Interviewer: What is the starting design, and how does it sit on its target?

Designer: It is a 116-residue nanobody against a Phytophthora Crinkler effector protein N-terminal domain-containing protein, possibly just one domain of it. All structures and binding outcomes here are computed, not measured.

Interviewer: The target sequence is: MVKLFCAIVGVAGSAFPVDIDPDQLVGDLKDAIKGENPATITCDAKDLQVFLAKMEGSAWLDGAGAAAVALDERGHPQGFVQMDPTLWIKNPKHFGDNFQPGEGQVHVLVVVPGHVRVDIGGTASRALKYKLPGRSLIVC

And the starting nanobody is: QVQLQESGGGLVQPGGSLRLSCAASGDVFGIALMGWYRQSPGKQRELVATITSKGYTSHVYSVKGRFTISRENAKNAWYLQMNSLKPEDTGVYYCHARKRREPPSWGQGTQVTVSS

Which residues meet?

Designer: Numbering runs sequentially along each chain, without an antibody scheme. In the binder's CDR2 loop, Tyr56 lies against the target's helical Gly27, Lys30 and Lys46 and loop residue Pro85. Binder Lys54 forms salt bridges with target Asp28 and Asp31. Binder Thr52 and Ser58 rest on target Thr86, with Thr52 also reaching Leu25. In CDR3, Arg98 leans on target Trp88, while Arg100 and Arg101 pair with an acidic target loop carrying Asp21 and Asp23.

Interviewer: What happens on changing the binder's tyrosine 56 to lysine?

Designer: Predicted affinity falls sharply, and the model cannot place the mutant reliably. A flexible positive chain replaces a ring lying beside target Lys30 and Lys46, so lost packing and charge repulsion are both plausible.

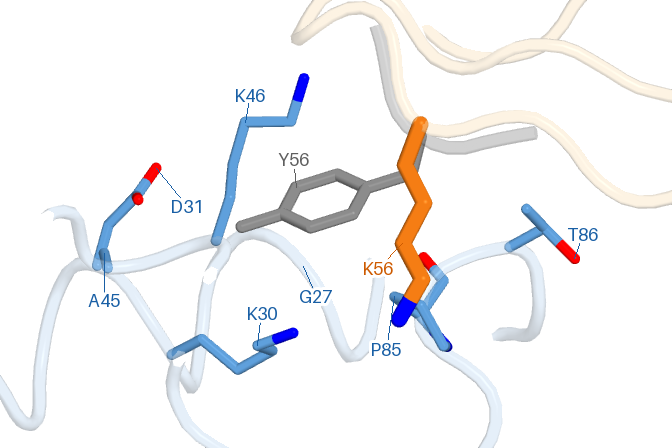
Tyrosine 56 to lysine, overlaid on the earlier pose near target Lys30 and Lys46, with the old side chain gray, the new one orange and target residues blue. Only one of the repeated predictions is pictured each time, with dashes for its possible hydrogen bonds; the discussion ignores those that don't recur across predictions.

Interviewer: What about threonine 52 to glutamate, threonine 57 to serine, serine 58 to leucine and arginine 101 to phenylalanine?

Designer: That mutant underperforms badly in silico, with no trustworthy pose. Larger side chains may crowd target Thr86, and phenylalanine cannot keep the salt bridges to Asp21 and Asp23. No one swap can be blamed.

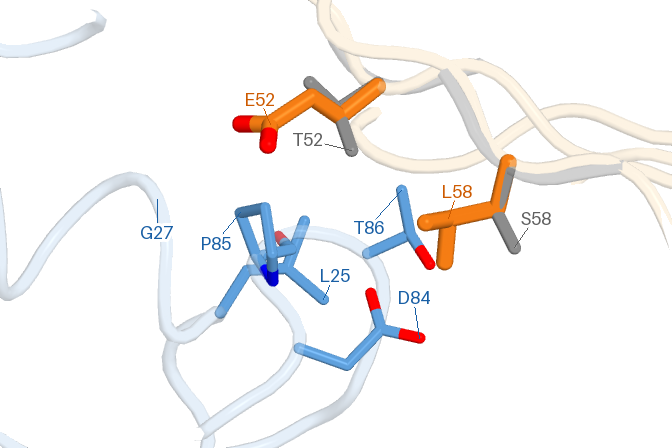
Serine 58 to leucine and threonine 52 to glutamate, near target Leu25 and Thr86.

Interviewer: And threonine 52 to proline, tyrosine 56 to asparagine, arginine 100 to phenylalanine and arginine 101 to asparagine?

Designer: It is far less likely to bind, by the model, and its placement is uncertain. It gives up the ring and both positive charges facing the target's acidic loop, probably weakening both CDRs' hold together.

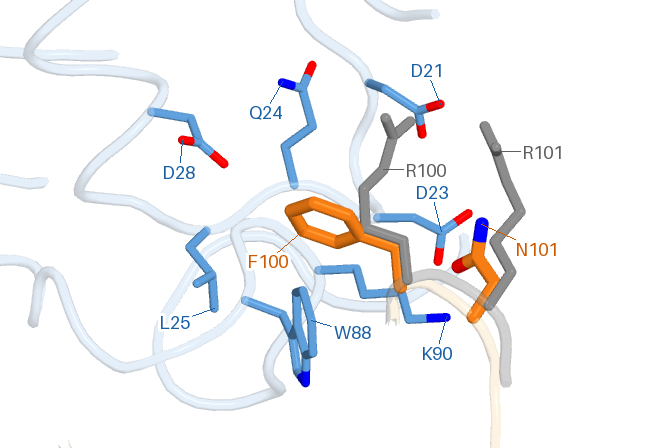
Arginine 100 to phenylalanine and arginine 101 to asparagine, near target Asp21, Asp23 and Gln24.

Interviewer: How does tyrosine 56 to aspartate fare alone?

Designer: It comes out far behind in the prediction, without a settled pose. A negative charge might suit target Lys30 and Lys46, but aspartate is short and Asp31 is nearby. With both charges faring poorly, the missing ring looks the likelier cause.

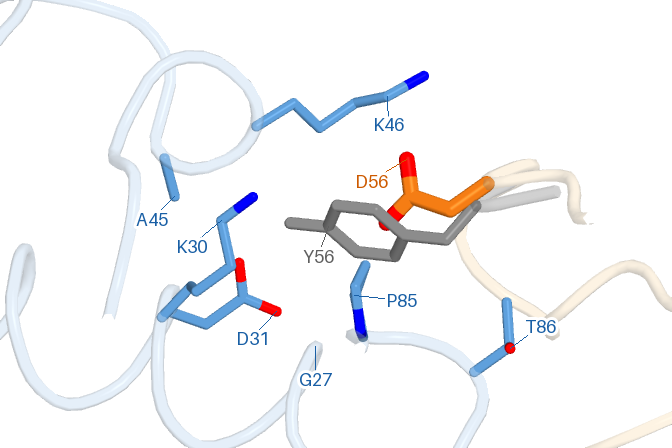
Tyrosine 56 to aspartate, near target Lys30, Asp31 and Lys46.

Interviewer: And tyrosine 56 to histidine?

Designer: That is predicted to diminish binding greatly, leaving no dependable pose. Histidine is aromatic, but smaller and more polar, and may not span the surface from target Gly27 to Pro85.

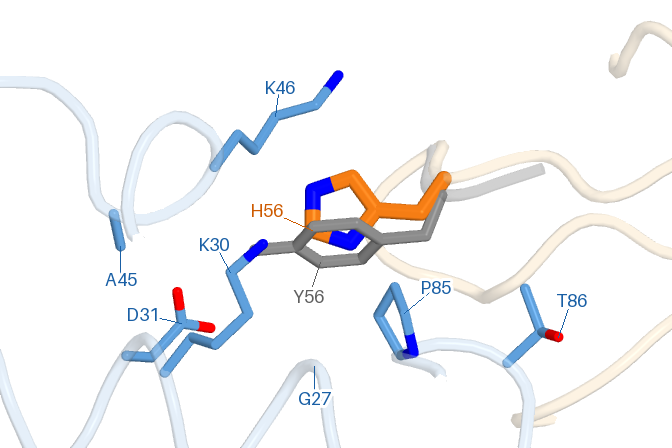
Tyrosine 56 to histidine, near target Gly27, Lys46 and Pro85.

Interviewer: What about lysine 54 to asparagine, serine 58 to tyrosine, lysine 99 to arginine and arginine 101 to glycine?

Designer: Predicted affinity drops steeply, and the pose becomes uncertain. Losing Lys54 and Arg101 removes charged partners for both acidic patches on the target, and tyrosine adds bulk at Thr86. Any of these could contribute.

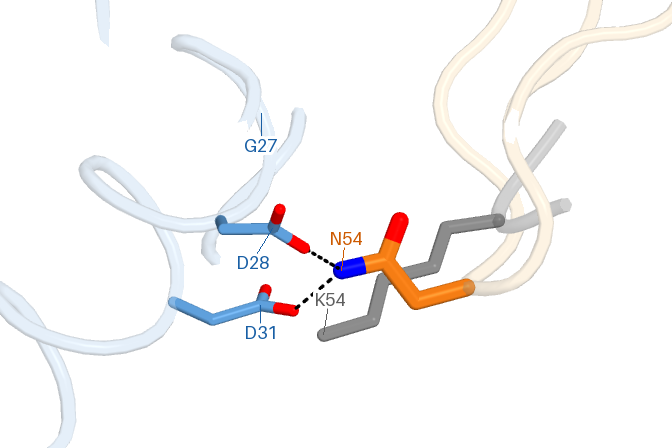
Lysine 54 to asparagine, near target Gly27, Asp28 and Asp31.

Interviewer: And threonine 50 to isoleucine, tyrosine 56 to leucine, serine 58 to proline and arginine 101 to asparagine?

Designer: This mutant heavily underperforms in silico and finds no convincing placement. Leucine lacks tyrosine's flat face, proline constrains the backbone beside target Thr86, and Arg101's salt bridges go. Their effects cannot be separated.

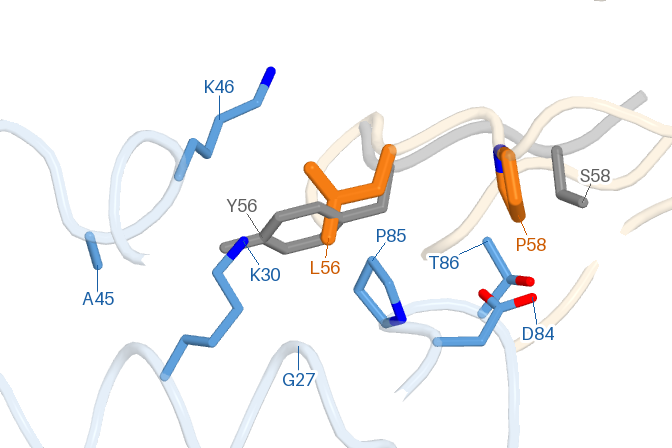
Tyrosine 56 to leucine and serine 58 to proline, near target Lys46, Pro85 and Thr86.

Interviewer: What does lysine 99 to phenylalanine do?

Designer: The model makes it much less likely to bind and cannot settle on a pose. Binder Lys99 has no steady contact with the target, so contacts don't explain this. An effect on CDR3's shape is only a guess.

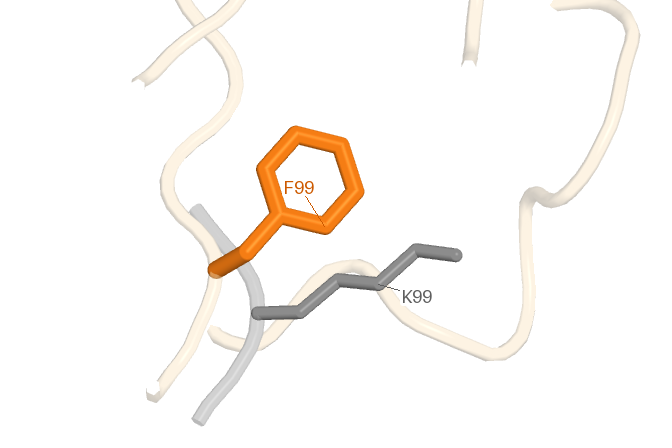
Lysine 99 to phenylalanine, with no target residue close enough to draw.

Interviewer: And tyrosine 56 to serine?

Designer: It lands far behind in the prediction, with no reliable pose. Serine keeps a hydroxyl but presumably cannot cover target Gly27, Lys30, Lys46 and Pro85. The starting design is still the running best.

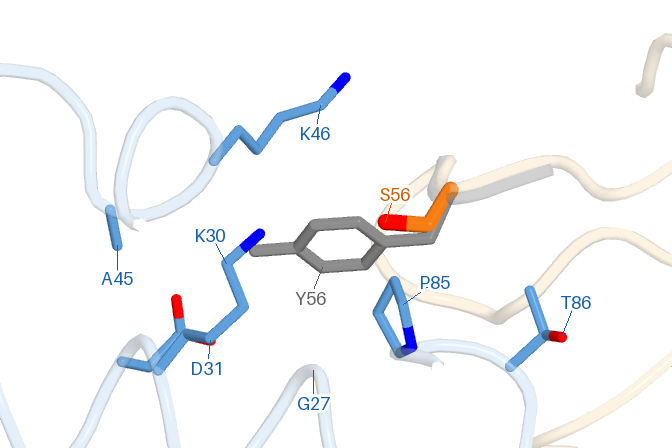
Tyrosine 56 to serine, near target Gly27, Lys30 and Pro85.

Interviewer: What about threonine 50 to serine?

Designer: Predicted affinity rises, and this becomes the running best. Binder Thr50 only grazes target Thr86, whereas serine sits properly against it. Binder Tyr56 also gains a hydrogen bond to target Asp31. Dropping a methyl group may let CDR2 settle more snugly.

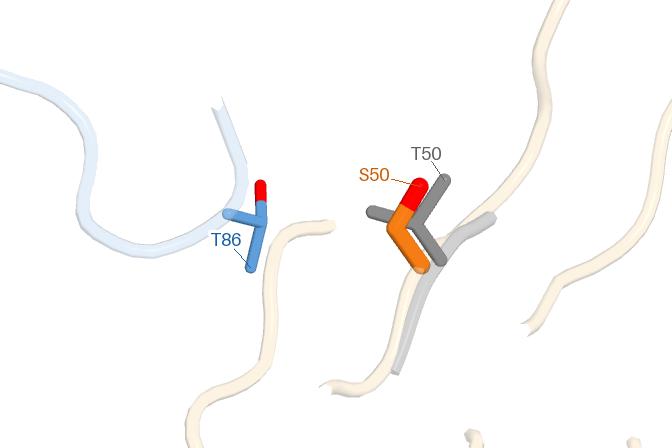
Threonine 50 to serine, beside target Thr86.

Interviewer: On that background, what about threonine 52 to serine, tyrosine 56 to serine, arginine 98 to threonine and arginine 101 to asparagine?

Designer: The set is predicted to diminish binding severely, and the pose is unresolved. In the running best, Tyr56 hydrogen-bonds to target Asp31 and the Gly27 backbone. Its swap to serine may be enough to explain this, though the side chains meeting Leu25, Trp88 and the acidic loop shrink too.

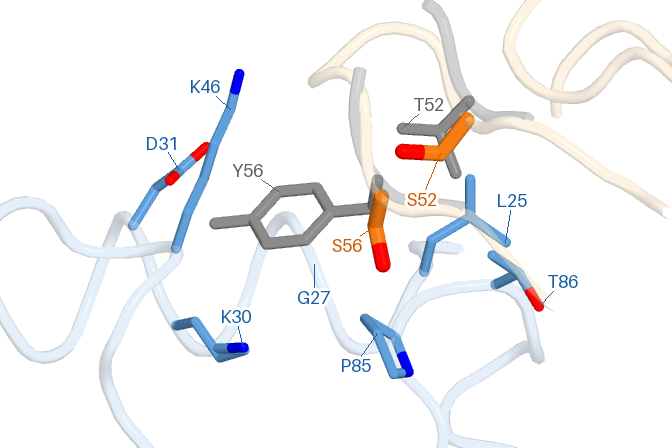
Tyrosine 56 to serine and threonine 52 to serine, near target Leu25, Gly27 and Asp31.

Interviewer: And leucine 33 to isoleucine, tyrosine 56 to leucine, threonine 57 to glutamine and arginine 101 to proline?

Designer: It trails the running best by far in the prediction, with no credible placement. The ring and Arg101's charge disappear again, which could mask any effect of reshaping CDR1's Leu33 against target Thr86.

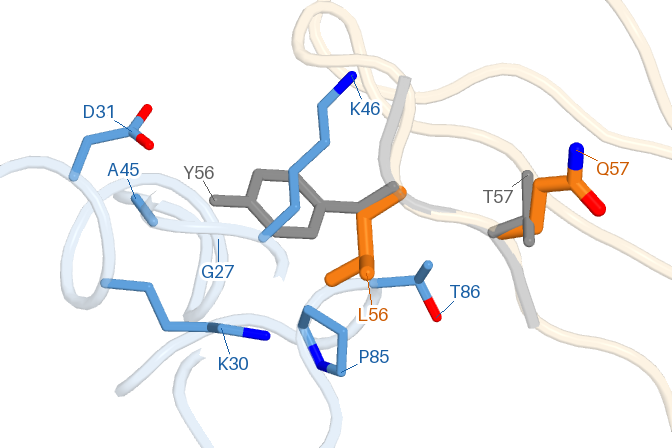
Tyrosine 56 to leucine and threonine 57 to glutamine, near target Lys46, Pro85 and Thr86.

Interviewer: What about glycine 55 to aspartate, threonine 57 to methionine, arginine 98 to aspartate and arginine 100 to lysine?

Designer: This mutant outperforms the running best in silico, so all four swaps carry forward. Binder Lys100 keeps the Asp21 salt bridge and Trp88 contact, trading Gln24 for Asp23. Asp55 newly brushes target Lys46, perhaps a favorable meeting of charges, and Met57 skims Pro85 and Thr86. Asp98 touches Trp88 more lightly than arginine does, while binder Leu33 gains contact with Leu25. No single swap can take the credit.

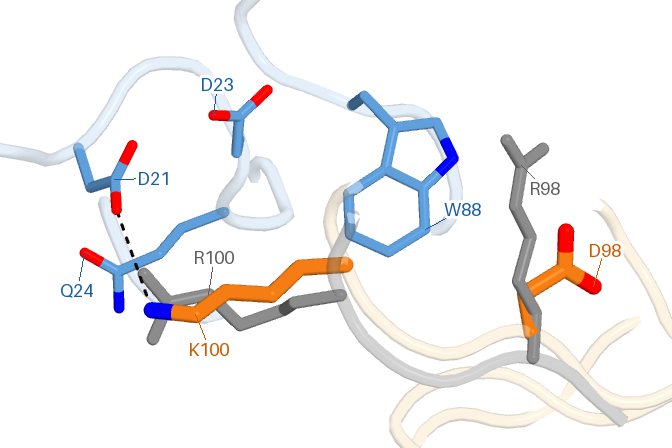
Arginine 100 to lysine and arginine 98 to aspartate, near target Asp21, Asp23 and Trp88.

Interviewer: And leucine 33 to isoleucine, aspartate 55 to threonine, serine 58 to glycine and lysine 100 to histidine?

Designer: Predicted affinity falls a long way, and the pose is in doubt. Glycine cannot make the side-chain hydrogen bond to target Asp84 that Ser58 now offers, and mostly neutral histidine is a poor partner for Asp21. Either might matter, as might the other swaps.

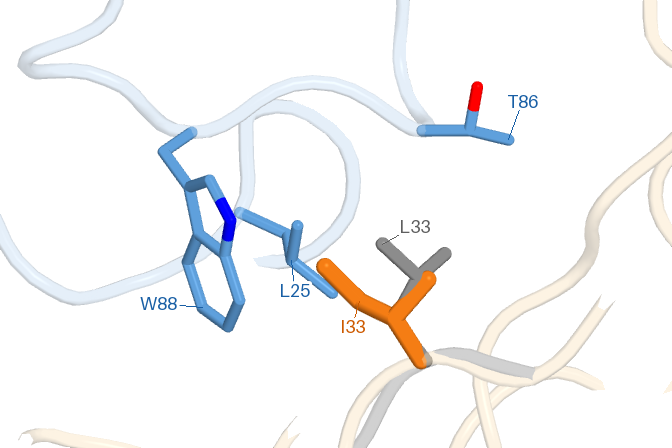
Leucine 33 to isoleucine, near target Leu25, Thr86 and Trp88.

Interviewer: How about leucine 33 to alanine alone?

Designer: That is predicted to boost binding, making it the running best. Leucine presses against target Leu25 and Thr86, while alanine only just reaches them. Yet binder Ser50 gains a hydrogen bond to Thr86, and Asp98 rests more fully on Trp88 as Lys100 leaves it. Less bulk seems to let the neighbors fit better.

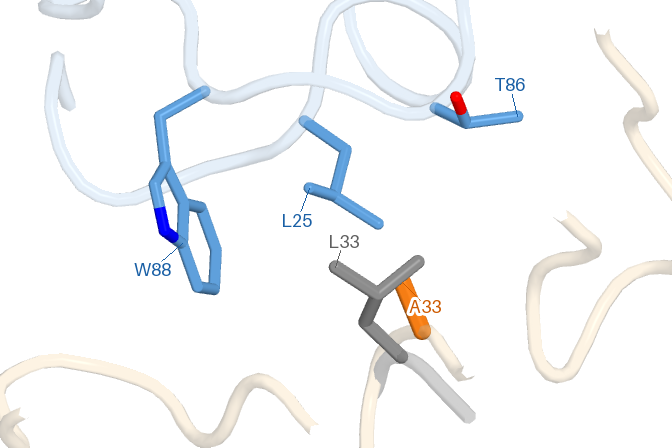
Leucine 33 to alanine, near target Leu25, Thr86 and Trp88.

Interviewer: And alanine 33 to methionine, isoleucine 51 to valine, aspartate 55 to tryptophan and aspartate 98 to tyrosine?

Designer: By the model, it is far less likely to bind, with no firm pose. Larger side chains now face target Leu25, Lys46 and Trp88, so crowding is plausible, though its source is unclear.

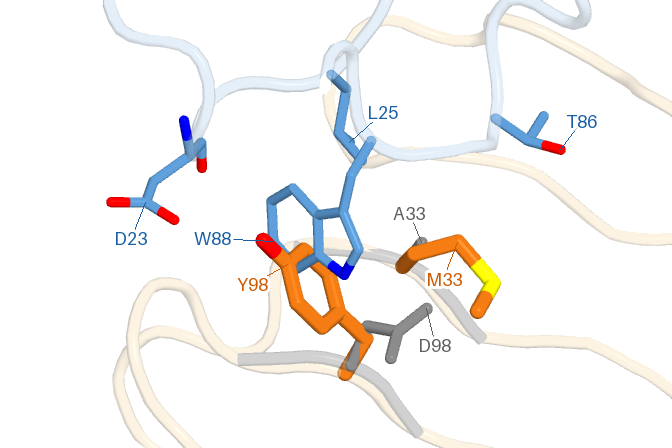
Aspartate 98 to tyrosine and alanine 33 to methionine, near target Leu25, Thr86 and Trp88.

Interviewer: What about serine 50 to arginine, threonine 52 to aspartate, aspartate 55 to glutamate and aspartate 98 to glycine?

Designer: It underperforms by a wide margin in silico and cannot be placed with confidence. Charged side chains replace small neutral ones against target Thr86, where burial is probably costly, and glycine leaves no side chain to meet Trp88.

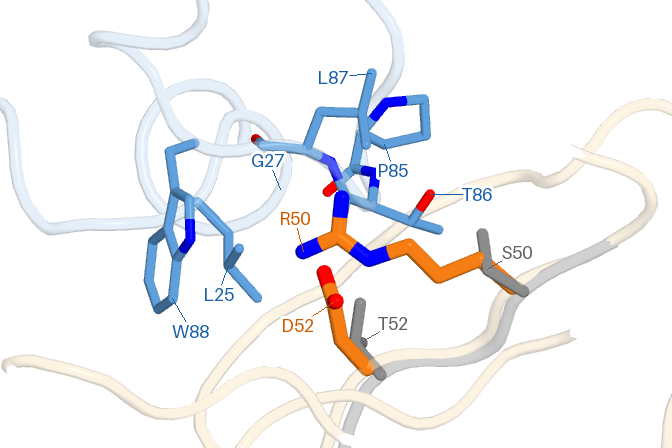
Serine 50 to arginine and threonine 52 to aspartate, near target Leu25 and Thr86.

Interviewer: Which design is best overall?

Designer: The one carrying Ala33, Ser50, Asp55, Met57, Asp98 and Lys100. It comes out far ahead of the start in the prediction, with a confidently modelled interface.

Its sequence is: QVQLQESGGGLVQPGGSLRLSCAASGDVFGIAAMGWYRQSPGKQRELVASITSKDYMSHVYSVKGRFTISRENAKNAWYLQMNSLKPEDTGVYYCHADKKREPPSWGQGTQVTVSS

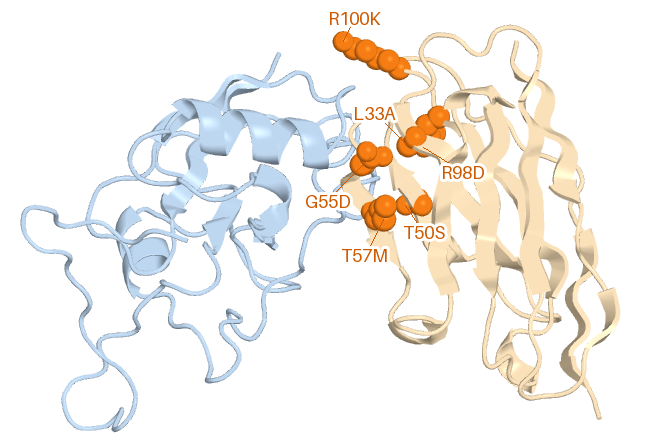
The final complex, with the target pale blue, the binder pale orange and side chains that differ from the start as orange spheres.

Interviewer: So what does this target want from a binder?

Designer: The predictions favor tyrosine at binder position 56, covering target Gly27, Lys30, Lys46 and Pro85 and hydrogen-bonding to Asp31 and the Gly27 backbone. They favor positive side chains facing the acidic patches: Lys54 for Asp28 and Asp31, and Lys100 and Arg101 for Asp21 and Asp23. Around target Thr86, they favor small residues: Ala33, and the hydroxyl-bearing Ser50, Thr52 and Ser58. Binder Ala32 and Asp98 cover Trp88.

The clearest things to avoid are replacing Tyr56 and putting phenylalanine at 99. Removing those positive charges, or adding bulk or charge around Thr86, also looks unfavorable, though that evidence comes mostly from combined swaps.